Designing a nanobody against a bacterial MbtH family protein

The starting design is a 125-residue nanobody that rests on its target, a bacterial MbtH family protein, mainly through its CDR3 loop. All structures and binding effects described here come from computation, and none has been measured.

Target sequence: MTLKGTQYKVVINHEEQYSIIPVDGRITLGWREVGKVGTQADCLKYIEEVWTDMKPSDRDRILLSIRGK

Starting nanobody: QVQLVETGGGLVQAGGSLRLSCAASGRTFGLNAMAWFRQAPGTEREFVALIYRGGSTNYADSVKGRFVISRDNDKNMAYLQMNSLKSEDTAIYYCGAAPAGLVLFPGLLHIGLYWGQGTQVTVSS

Backbone model:
């Protein structure tokens, strides 16, 4: 097995949004590393595992929006 | 994990139209973006069109005005309506999707996408 595949790292912003950049890539202002490094597939899987649909308060806000306006 | 299956490819005469469909399954709630890329023999995969969950779209210059991307968020489907097809549109078309919570960086779109296996589109003169 070759380790020559491009390695990526996971980054997060203040709005709890995630992205993936090359491991040696420059981090865009407003983003920070979360400490996950791996293949593209590893990073995608990590994001799926740590992403939550919403905080409880956000869920309540969305439910009120659906029922009201 | 998101699995993507493209359908609708085939042989079509120049000037004709074709509609591609992409079905996403697995962890598909809130997919942030869906996209189409294409690859002709001897070339690198190139961007065709992108649609975000909110409906915003981007197109490659080569397809603007001819192709329309759309999506059905409830069904986790994306579509590519291809009109006024040219021989240079011949390629394998790949569907891509970004999971919920992932923001795609300009110039790095391909890094954040799950990929389908592709569907062949052949435009004959």
């Amino acid at each position: 097995m070759t380790l020559k595949g491009t390695q990526y790292k996971v980054v997060i912003n203040h709005e709890e949004q995630y992205s993936i950049i090359p491991v040696d890539g420059r981090i865009t202002l407003g983003w920070r590393e979360v400490g996950k490094v791996g293949t593209q597939a590893d990073c995608l899987k990590y994001i799926e595992e740590v992403w939550t649909d919403m905080k409880p308060s956000d869920r309540d806000r969305i439910l009120l929006s659906i029922r009201g306006k | 994990q998101v699995q993507l299956v493209e359908t609708g490819g085939g042989l079509v005469q120049a000037g004709g139209s074709l509609r591609l469909s992409c079905a996403a399954s697995g962890r598909t709630f809130g997919l942030n973006a869906m996209a189409w890329f294409r690859q002709a023999p001897g070339t690198e995969r190139e961007f065709v069109a992108l649609i975000y969950r909110g409906g915003s779209t981007n197109y490659a210059d080569s397809v603007k005005g001819r192709f329309v991307i759309s999506r059905d968020n409830d069904k986790n489907m994306a579509y590519l309506q291809m009109n006024s097809l040219k021989s240079e549109d011949t390629a394998i078309y790949y569907c891509g999707a970004a999971p919920a919570g992932l923001v795609l960086f300009p110039g790095l779109l391909h890094i954040g996408l799950y990929w389908g296996q592709g569907t062949q589109v052949t435009v004959s003169s």

Residues are numbered sequentially along each chain, without an antibody numbering scheme. In CDR3, Gly101 and Val103 form backbone hydrogen bonds with the target's strand at Tyr18, while Leu102, Phe105, Leu108 and Ile111 cover a largely nonpolar surface including target Ile20, Ile21, Pro22 and Trp31. Binder Tyr114 and CDR1's Arg27 reach a target helix at Glu48.

Each variant carries mutations in the nanobody and is compared with the template, the best design so far.

What happens when Phe29 to Asp in CDR1 is combined with Arg53 to Asn in CDR2?

Prediction: The modelled interaction gets weaker, and the starting design remains the template. Phe29 packs against target Asp53, whereas binder Arg53 has no steady partner. An aspartate replacing that ring might be repelled by the target's acid, but the variant has no reliable pose to confirm this.

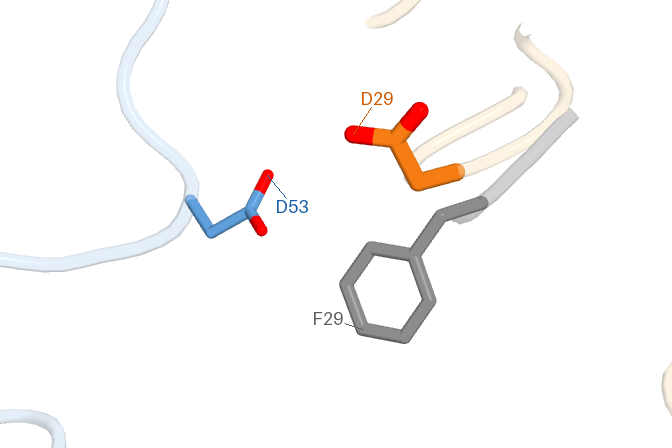
Phe29 to Asp is overlaid on the earlier pose near target Asp53, with the old side chain gray, the new one orange and the target blue. Only one of the repeated predictions is pictured each time, with dashes for its possible hydrogen bonds; the text goes by what most predictions agree on, which may be fewer bonds.

How does the design respond to Gly101 to Gln, Phe105 to Leu and Leu108 to Tyr, all in CDR3?

Prediction: The modelled interaction strengthens, making this the new template. Gln101 keeps the backbone bond to target Tyr18, and its side chain adds a hydrogen bond to the backbone of target Ile47 and packing against Ile47 and Trp51. Leu105 retains target Ser19 and Trp31 but gives up Val11 and Ile21. Tyr108, like the leucine before it, covers target Ile21 and Pro22.

The pose also shifts. Binder Gly55 pairs with the backbone of target Lys69, Gly112 replaces His110 in bonding to target Gln40, and Arg27 loses its hydrogen bond to target Glu48. The glutamine's added reach is a plausible source of the gain, though the mutations cannot be separated.

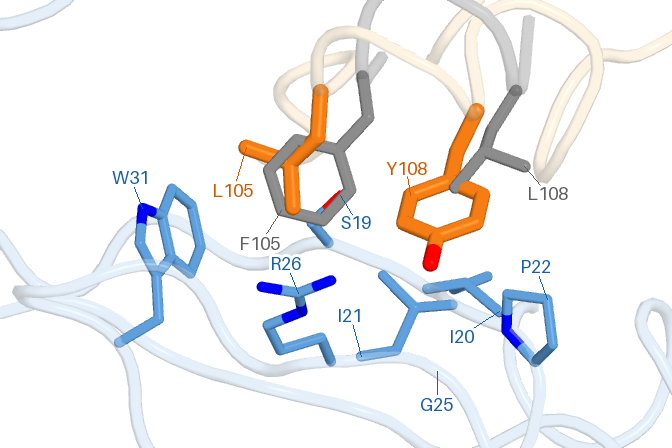
Phe105 to Leu and Leu108 to Tyr are shown with target Ser19, Ile21, Pro22 and Trp31.

What follows from Phe29 to Tyr in CDR1 with Leu102 to Met and Gly112 to Asp in CDR3?

Prediction: The result is a weaker modelled interaction, so the template stays. In the template, Phe29 only grazes target Trp51, Leu102 packs on target Ser19 and Ile20, and Gly112's backbone bonds to target Gln40. The new pose is uncertain, but flexible methionine may fit less snugly than leucine, or the loop may need glycine's freedom.

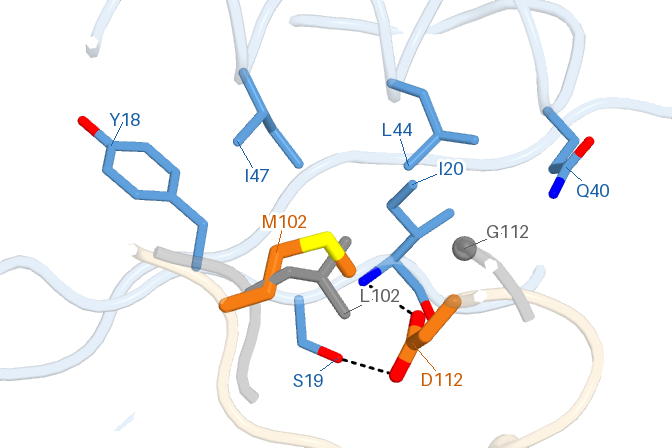
Leu102 to Met and Gly112 to Asp appear with target Ser19, Ile20 and Gln40.

What about Phe29 to Ile, Leu102 to Asn and Gly112 to Arg at the same positions?

Prediction: The modelled interaction gets much weaker, and the variant is dropped. No dependable pose emerges. Asparagine would put a polar group against target Ile20, and arginine would add bulk beside the backbone bond to target Gln40. Setbacks with both charges at binder position 112 are consistent with a need for glycine, without proving it.

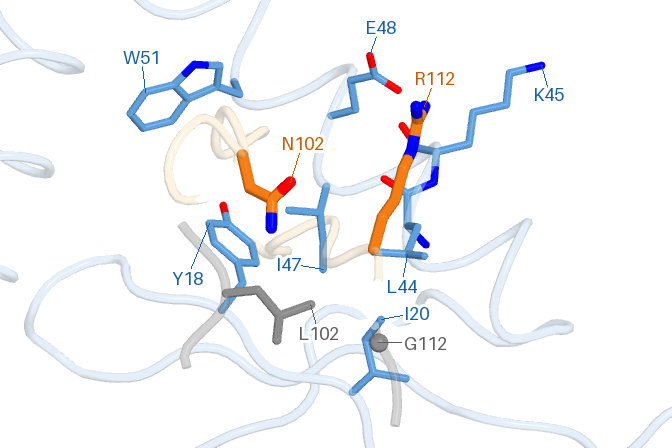
Leu102 to Asn and Gly112 to Arg are overlaid on the earlier pose near target Ile20, Leu44 and Glu48.

How do Phe29 to Asp and Arg53 to Asn fare on the current template?

Prediction: This time the modelled interaction gets stronger, and both mutations are carried forward. Phe29 had only brushed target Trp51, and Arg53 target Leu63, Ile66 and Lys69. Both replacements lie at the edge of target Arg67. Removing a positive charge and adding a negative one may suit this basic end of the target, although such light contacts are thin evidence. The earlier shift, which took Phe29 away from target Asp53, could explain why the same pair now behaves differently.

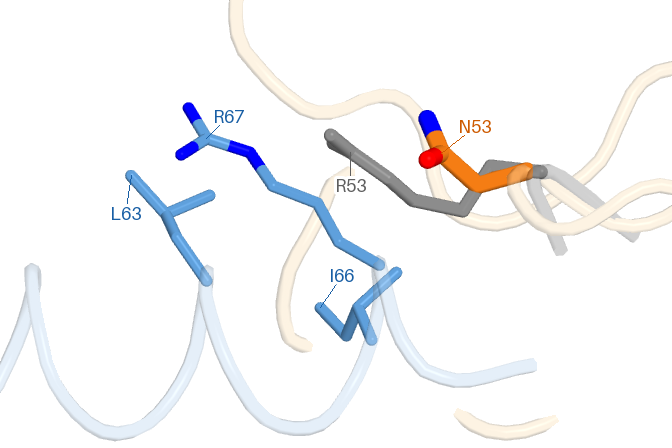
Arg53 to Asn is shown beside target Leu63, Ile66 and Arg67.

What is the effect of Arg27 to Tyr in CDR1 with Tyr114 to Asp in CDR3?

Prediction: The modelled interaction weakens, and neither mutation is kept. The pose shifts, but neither position has a steady target contact in this template or the variant, so contacts do not explain the result. Both met target Glu48 in the starting design, and a more negative binder surface may be unwelcome near it.

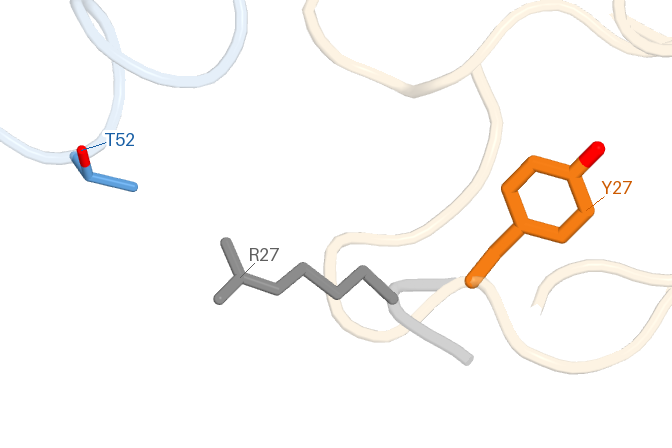
Arg27 to Tyr is shown with target Thr52.

What do Gly54 to Leu and Ser56 to Leu do in CDR2?

Prediction: They leave the modelled interaction far weaker, and the template holds. Gly54 pairs backbone to backbone with the target's last residue, Lys69, which Ser56 touches lightly. Bulky leucines could distort this turn or crowd the chain end, though the variant cannot be placed with confidence.

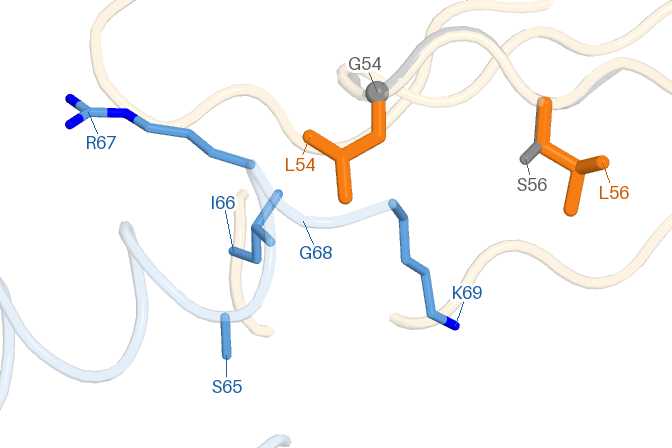
Gly54 to Leu and Ser56 to Leu are overlaid on the earlier pose near target Ser65 through Lys69.

What comes of Asn32 to Arg in CDR1 with Val103 to Ala and Tyr108 to Ser in CDR3?

Prediction: A much weaker modelled interaction results, and the variant is set aside. In the template, Asn32 packs on target Ile66, Val103 on target Gln17 and Trp31, and Tyr108 on target Ile21 and Pro22. With no trustworthy new pose, one can only infer that the smaller side chains leave nonpolar surface uncovered, or that arginine fits poorly near Ile66.

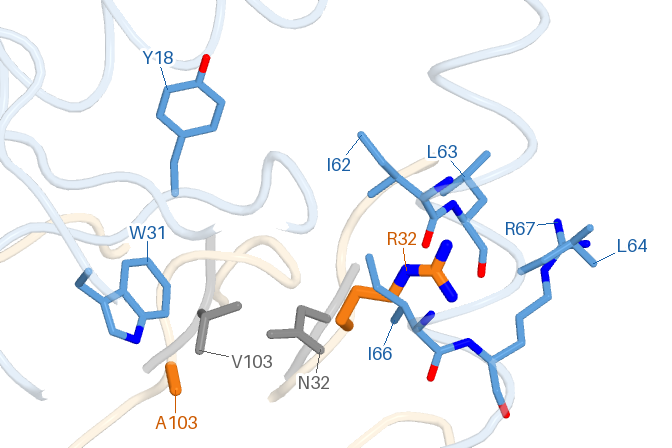
Val103 to Ala and Asn32 to Arg are overlaid on the earlier pose near target Tyr18, Trp31 and Ile66.

How does Asn53 to Tyr in CDR2 work with Ile111 to Asn in CDR3?

Prediction: The modelled interaction is far weaker, leaving the template unchanged. Asn53 only skims target Arg67, but Ile111 nestles among target Tyr8, Ile20, Ile21, Pro22 and Gln40. Burying a polar amide in that mostly nonpolar site seems the likelier problem, although the variant's pose is unresolved.

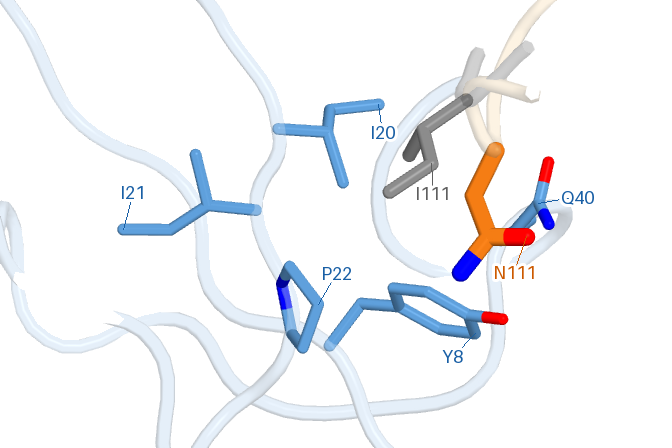
Ile111 to Asn is overlaid on the earlier pose among target Tyr8, Ile20, Ile21, Pro22 and Gln40.

What happens with Val103 to Leu and Gly112 to Tyr in CDR3?

Prediction: The modelled interaction weakens sharply, and the pair is discarded. Val103 hydrogen-bonds through its backbone to target Tyr18 and Ser19. Valine's compact, branched shape favors strand geometry and may serve here better than either leucine or alanine. Tyrosine could also disturb Gly112's bond to target Gln40. No clear pose distinguishes these possibilities.

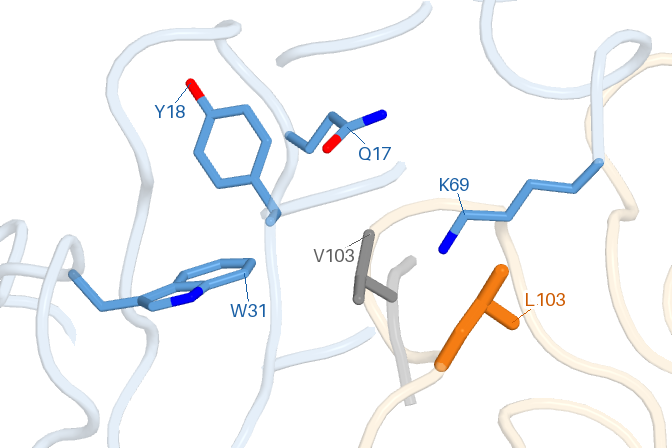
Val103 to Leu is overlaid on the earlier pose near target Gln17, Tyr18 and Trp31.

What about Asn32 to His in CDR1 and Leu102 to Tyr in CDR3?

Prediction: The modelled interaction becomes much weaker, so the template stands. Larger rings replace Asn32 against target Ile66 and Leu102 against target Ser19 and Ile20. The pose is too uncertain to show a clash, but leucine may simply fit best, since methionine, asparagine and tyrosine all appear in variants that fare worse.

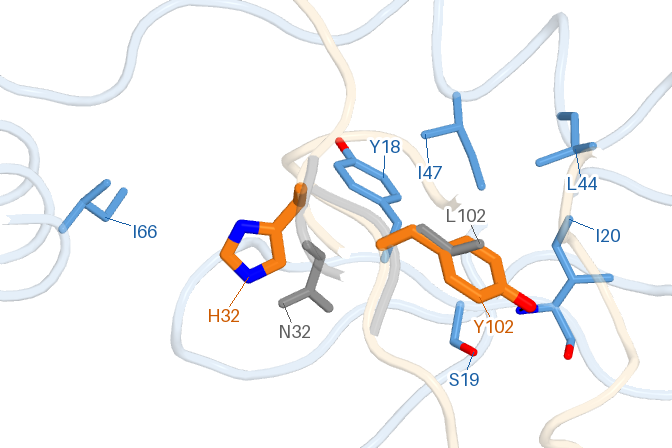
Leu102 to Tyr and Asn32 to His appear with target Ser19, Ile20 and Ile66.

What is the outcome of Ala98 to Ser and His110 to Asp in CDR3?

Prediction: The modelled interaction gets much stronger, and this variant becomes the template. Position 98 has no steady target contact before or after, and position 110 only grazes target Gln40 either way. Elsewhere, binder Arg27 gains packing on target Trp51 and Gln101 on target Ile62, while Leu102 loses target Ser19. The mutated residues' own contacts do not explain the gain; they may instead help shape the loop.

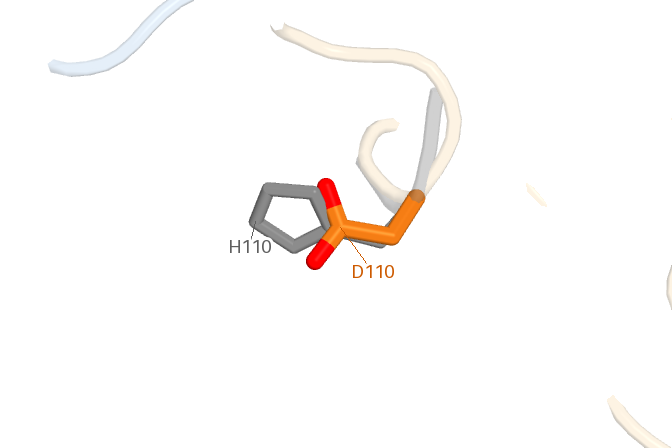
His110 to Asp is shown with no target residue close enough to draw.

What follows from Leu31 to Gln in CDR1, Ser56 to Thr in CDR2 and Tyr114 to Lys in CDR3?

Prediction: The modelled interaction ends up far weaker, and none is retained. Binder Leu31 only brushes target Ile66, but Ser56 now bonds to the backbone of target Lys69 through both backbone and side chain. Tyr114 again packs on target Leu44 and Glu48 and hydrogen-bonds to the latter. Threonine might crowd its site, and lysine, despite complementing Glu48's charge, lacks the ring. The variant's own pose is uncertain.

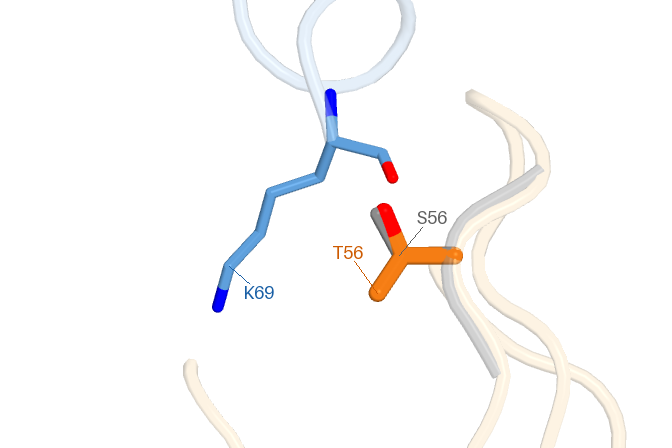
Ser56 to Thr is overlaid on the earlier pose beside target Lys69.

What happens when Gln101 to Gly and Leu105 to Phe restore those starting residues in CDR3?

Prediction: The modelled interaction is much weaker, so the template is kept. Glycine cannot reproduce Gln101's side-chain contacts with target Ile47, Trp51 and Ile62, and phenylalanine may be too large for Leu105's present seat on target Ser19 and Trp31. No reliable pose shows which matters more.

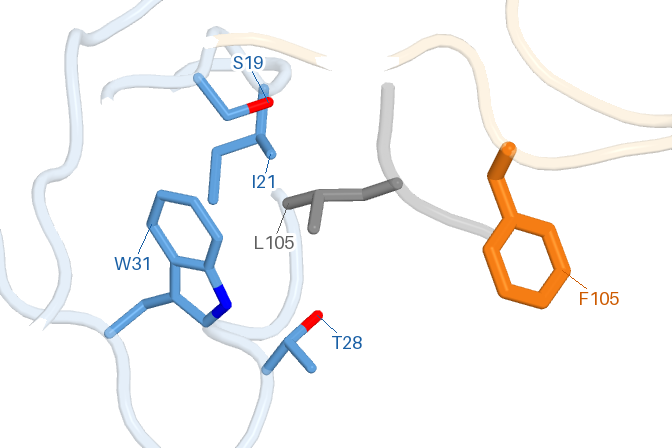
Leu105 to Phe is overlaid on the earlier pose near target Ser19, Ile21, Thr28 and Trp31.

How do Ile111 to Phe, Leu113 to Phe and Tyr114 to Phe fare in CDR3?

Prediction: Together they greatly weaken the modelled interaction and are not adopted. A ring may overfill Ile111's site by target Tyr8, Ile20 and Pro22, while Phe114 lacks the hydroxyl for bonding to target Glu48. Leu113 has only glancing contact with target Gln40 and Leu44. The new pose is in doubt, so these explanations are tentative.

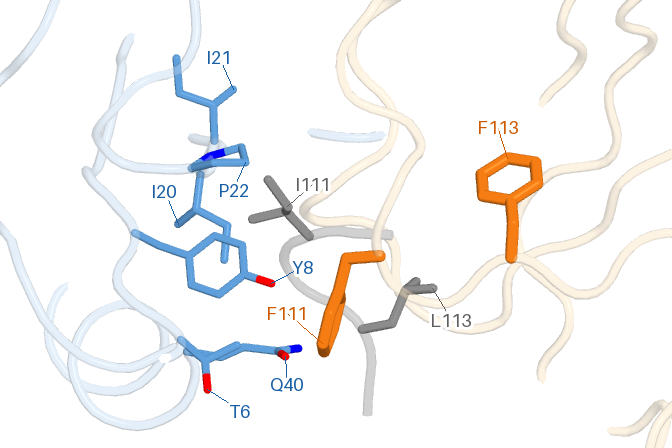
Ile111 to Phe and Leu113 to Phe appear with target Tyr8, Ile20, Pro22 and Gln40.

What results from Asp29 to Thr in CDR1 with Gln101 to Gly and Tyr108 to Asn in CDR3?

Prediction: The modelled interaction gets far weaker, and the template remains. Gly101 keeps the backbone bond to target Tyr18 but loses the contacts with target Ile47, Trp51 and Ile62. Asn108 only grazes target Pro22, where tyrosine covered both it and Ile21. Thr29 loses faint contacts with target Trp51 and Leu63. Binder Arg27, Asn32 and Tyr52 also lose packing. New contacts from binder Gln1 to target Glu48 and Leu102 to target Ile47 apparently cannot compensate.

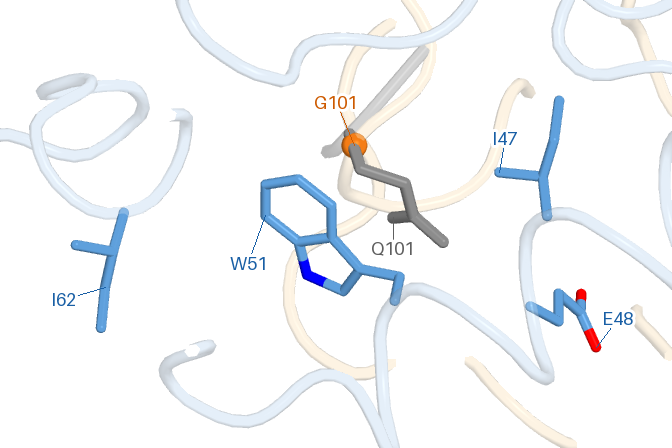
Gln101 to Gly is shown with target Ile47, Glu48, Trp51 and Ile62.

What do Gly54 to Tyr in CDR2 and Tyr108 to Ser in CDR3 produce?

Prediction: They give a much weaker modelled interaction and are left behind. Gly54 lies close to target Ile66, Arg67 and Lys69, where a ring may lack room. Serine probably cannot replace Tyr108's cover over target Ile21 and Pro22. The pose is unreliable, but both ideas agree with earlier variants at these positions.

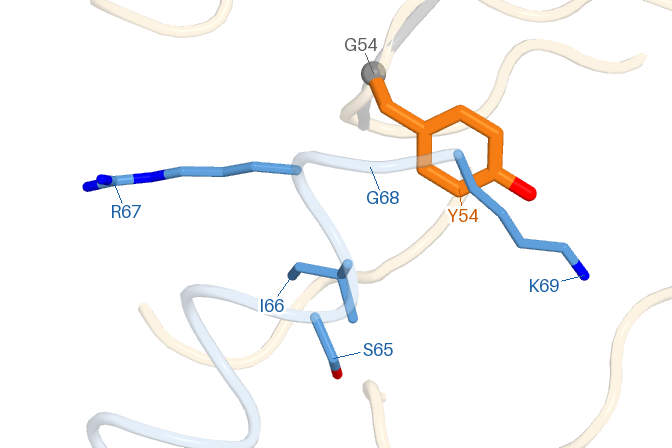
Gly54 to Tyr is overlaid on the earlier pose near target Ile66, Arg67 and Lys69.

The best design overall carries Phe29 to Asp, Arg53 to Asn, Ala98 to Ser, Gly101 to Gln, Phe105 to Leu, Leu108 to Tyr and His110 to Asp. Its modelled interaction is much stronger than the starting design's, and its interface is predicted with confidence.

Final nanobody: QVQLVETGGGLVQAGGSLRLSCAASGRTDGLNAMAWFRQAPGTEREFVALIYNGGSTNYADSVKGRFVISRDNDKNMAYLQMNSLKSEDTAIYYCGASPAQLVLLPGYLDIGLYWGQGTQVTVSS

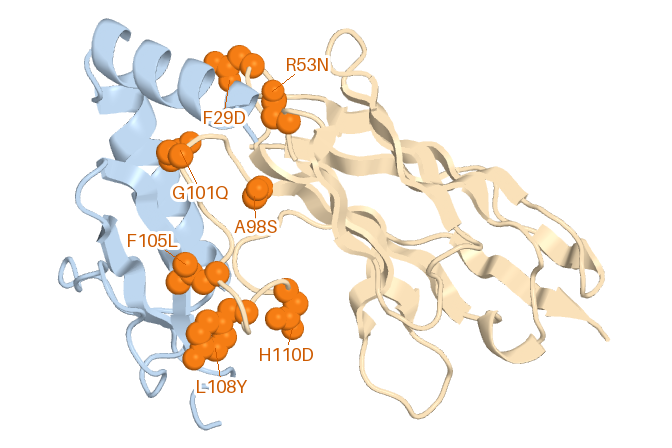
The final complex shows the target in pale blue, the binder in pale orange and the side chains that differ from the start as orange spheres.

For this target, the predictions favor a CDR3 that pairs with the strand at target Tyr18 through binder positions 101 and 103, with glutamine at 101 also reaching target Ile47, Trp51 and Ile62. They favor moderately sized nonpolar side chains at binder Leu102, Val103, Leu105 and Ile111, and a large one at Tyr108 over target Ile21 and Pro22. Target Glu48 is met by a hydrogen bond from binder Tyr114 and a salt bridge from Arg27. Small residues appear to suit binder Gly112 at target Gln40, and Gly54 and Ser56 near target Lys69. Binder Ser98 with Asp110, and Asp29 with Asn53, are favored as pairs in this pose despite limited direct contact.

Since mutations always come in groups, these individual preferences are inferences. The predictions argue against bulk at binder glycines 54 and 112, polar or aromatic replacements for Leu102 and Ile111, and shrinking Gln101 or Tyr108.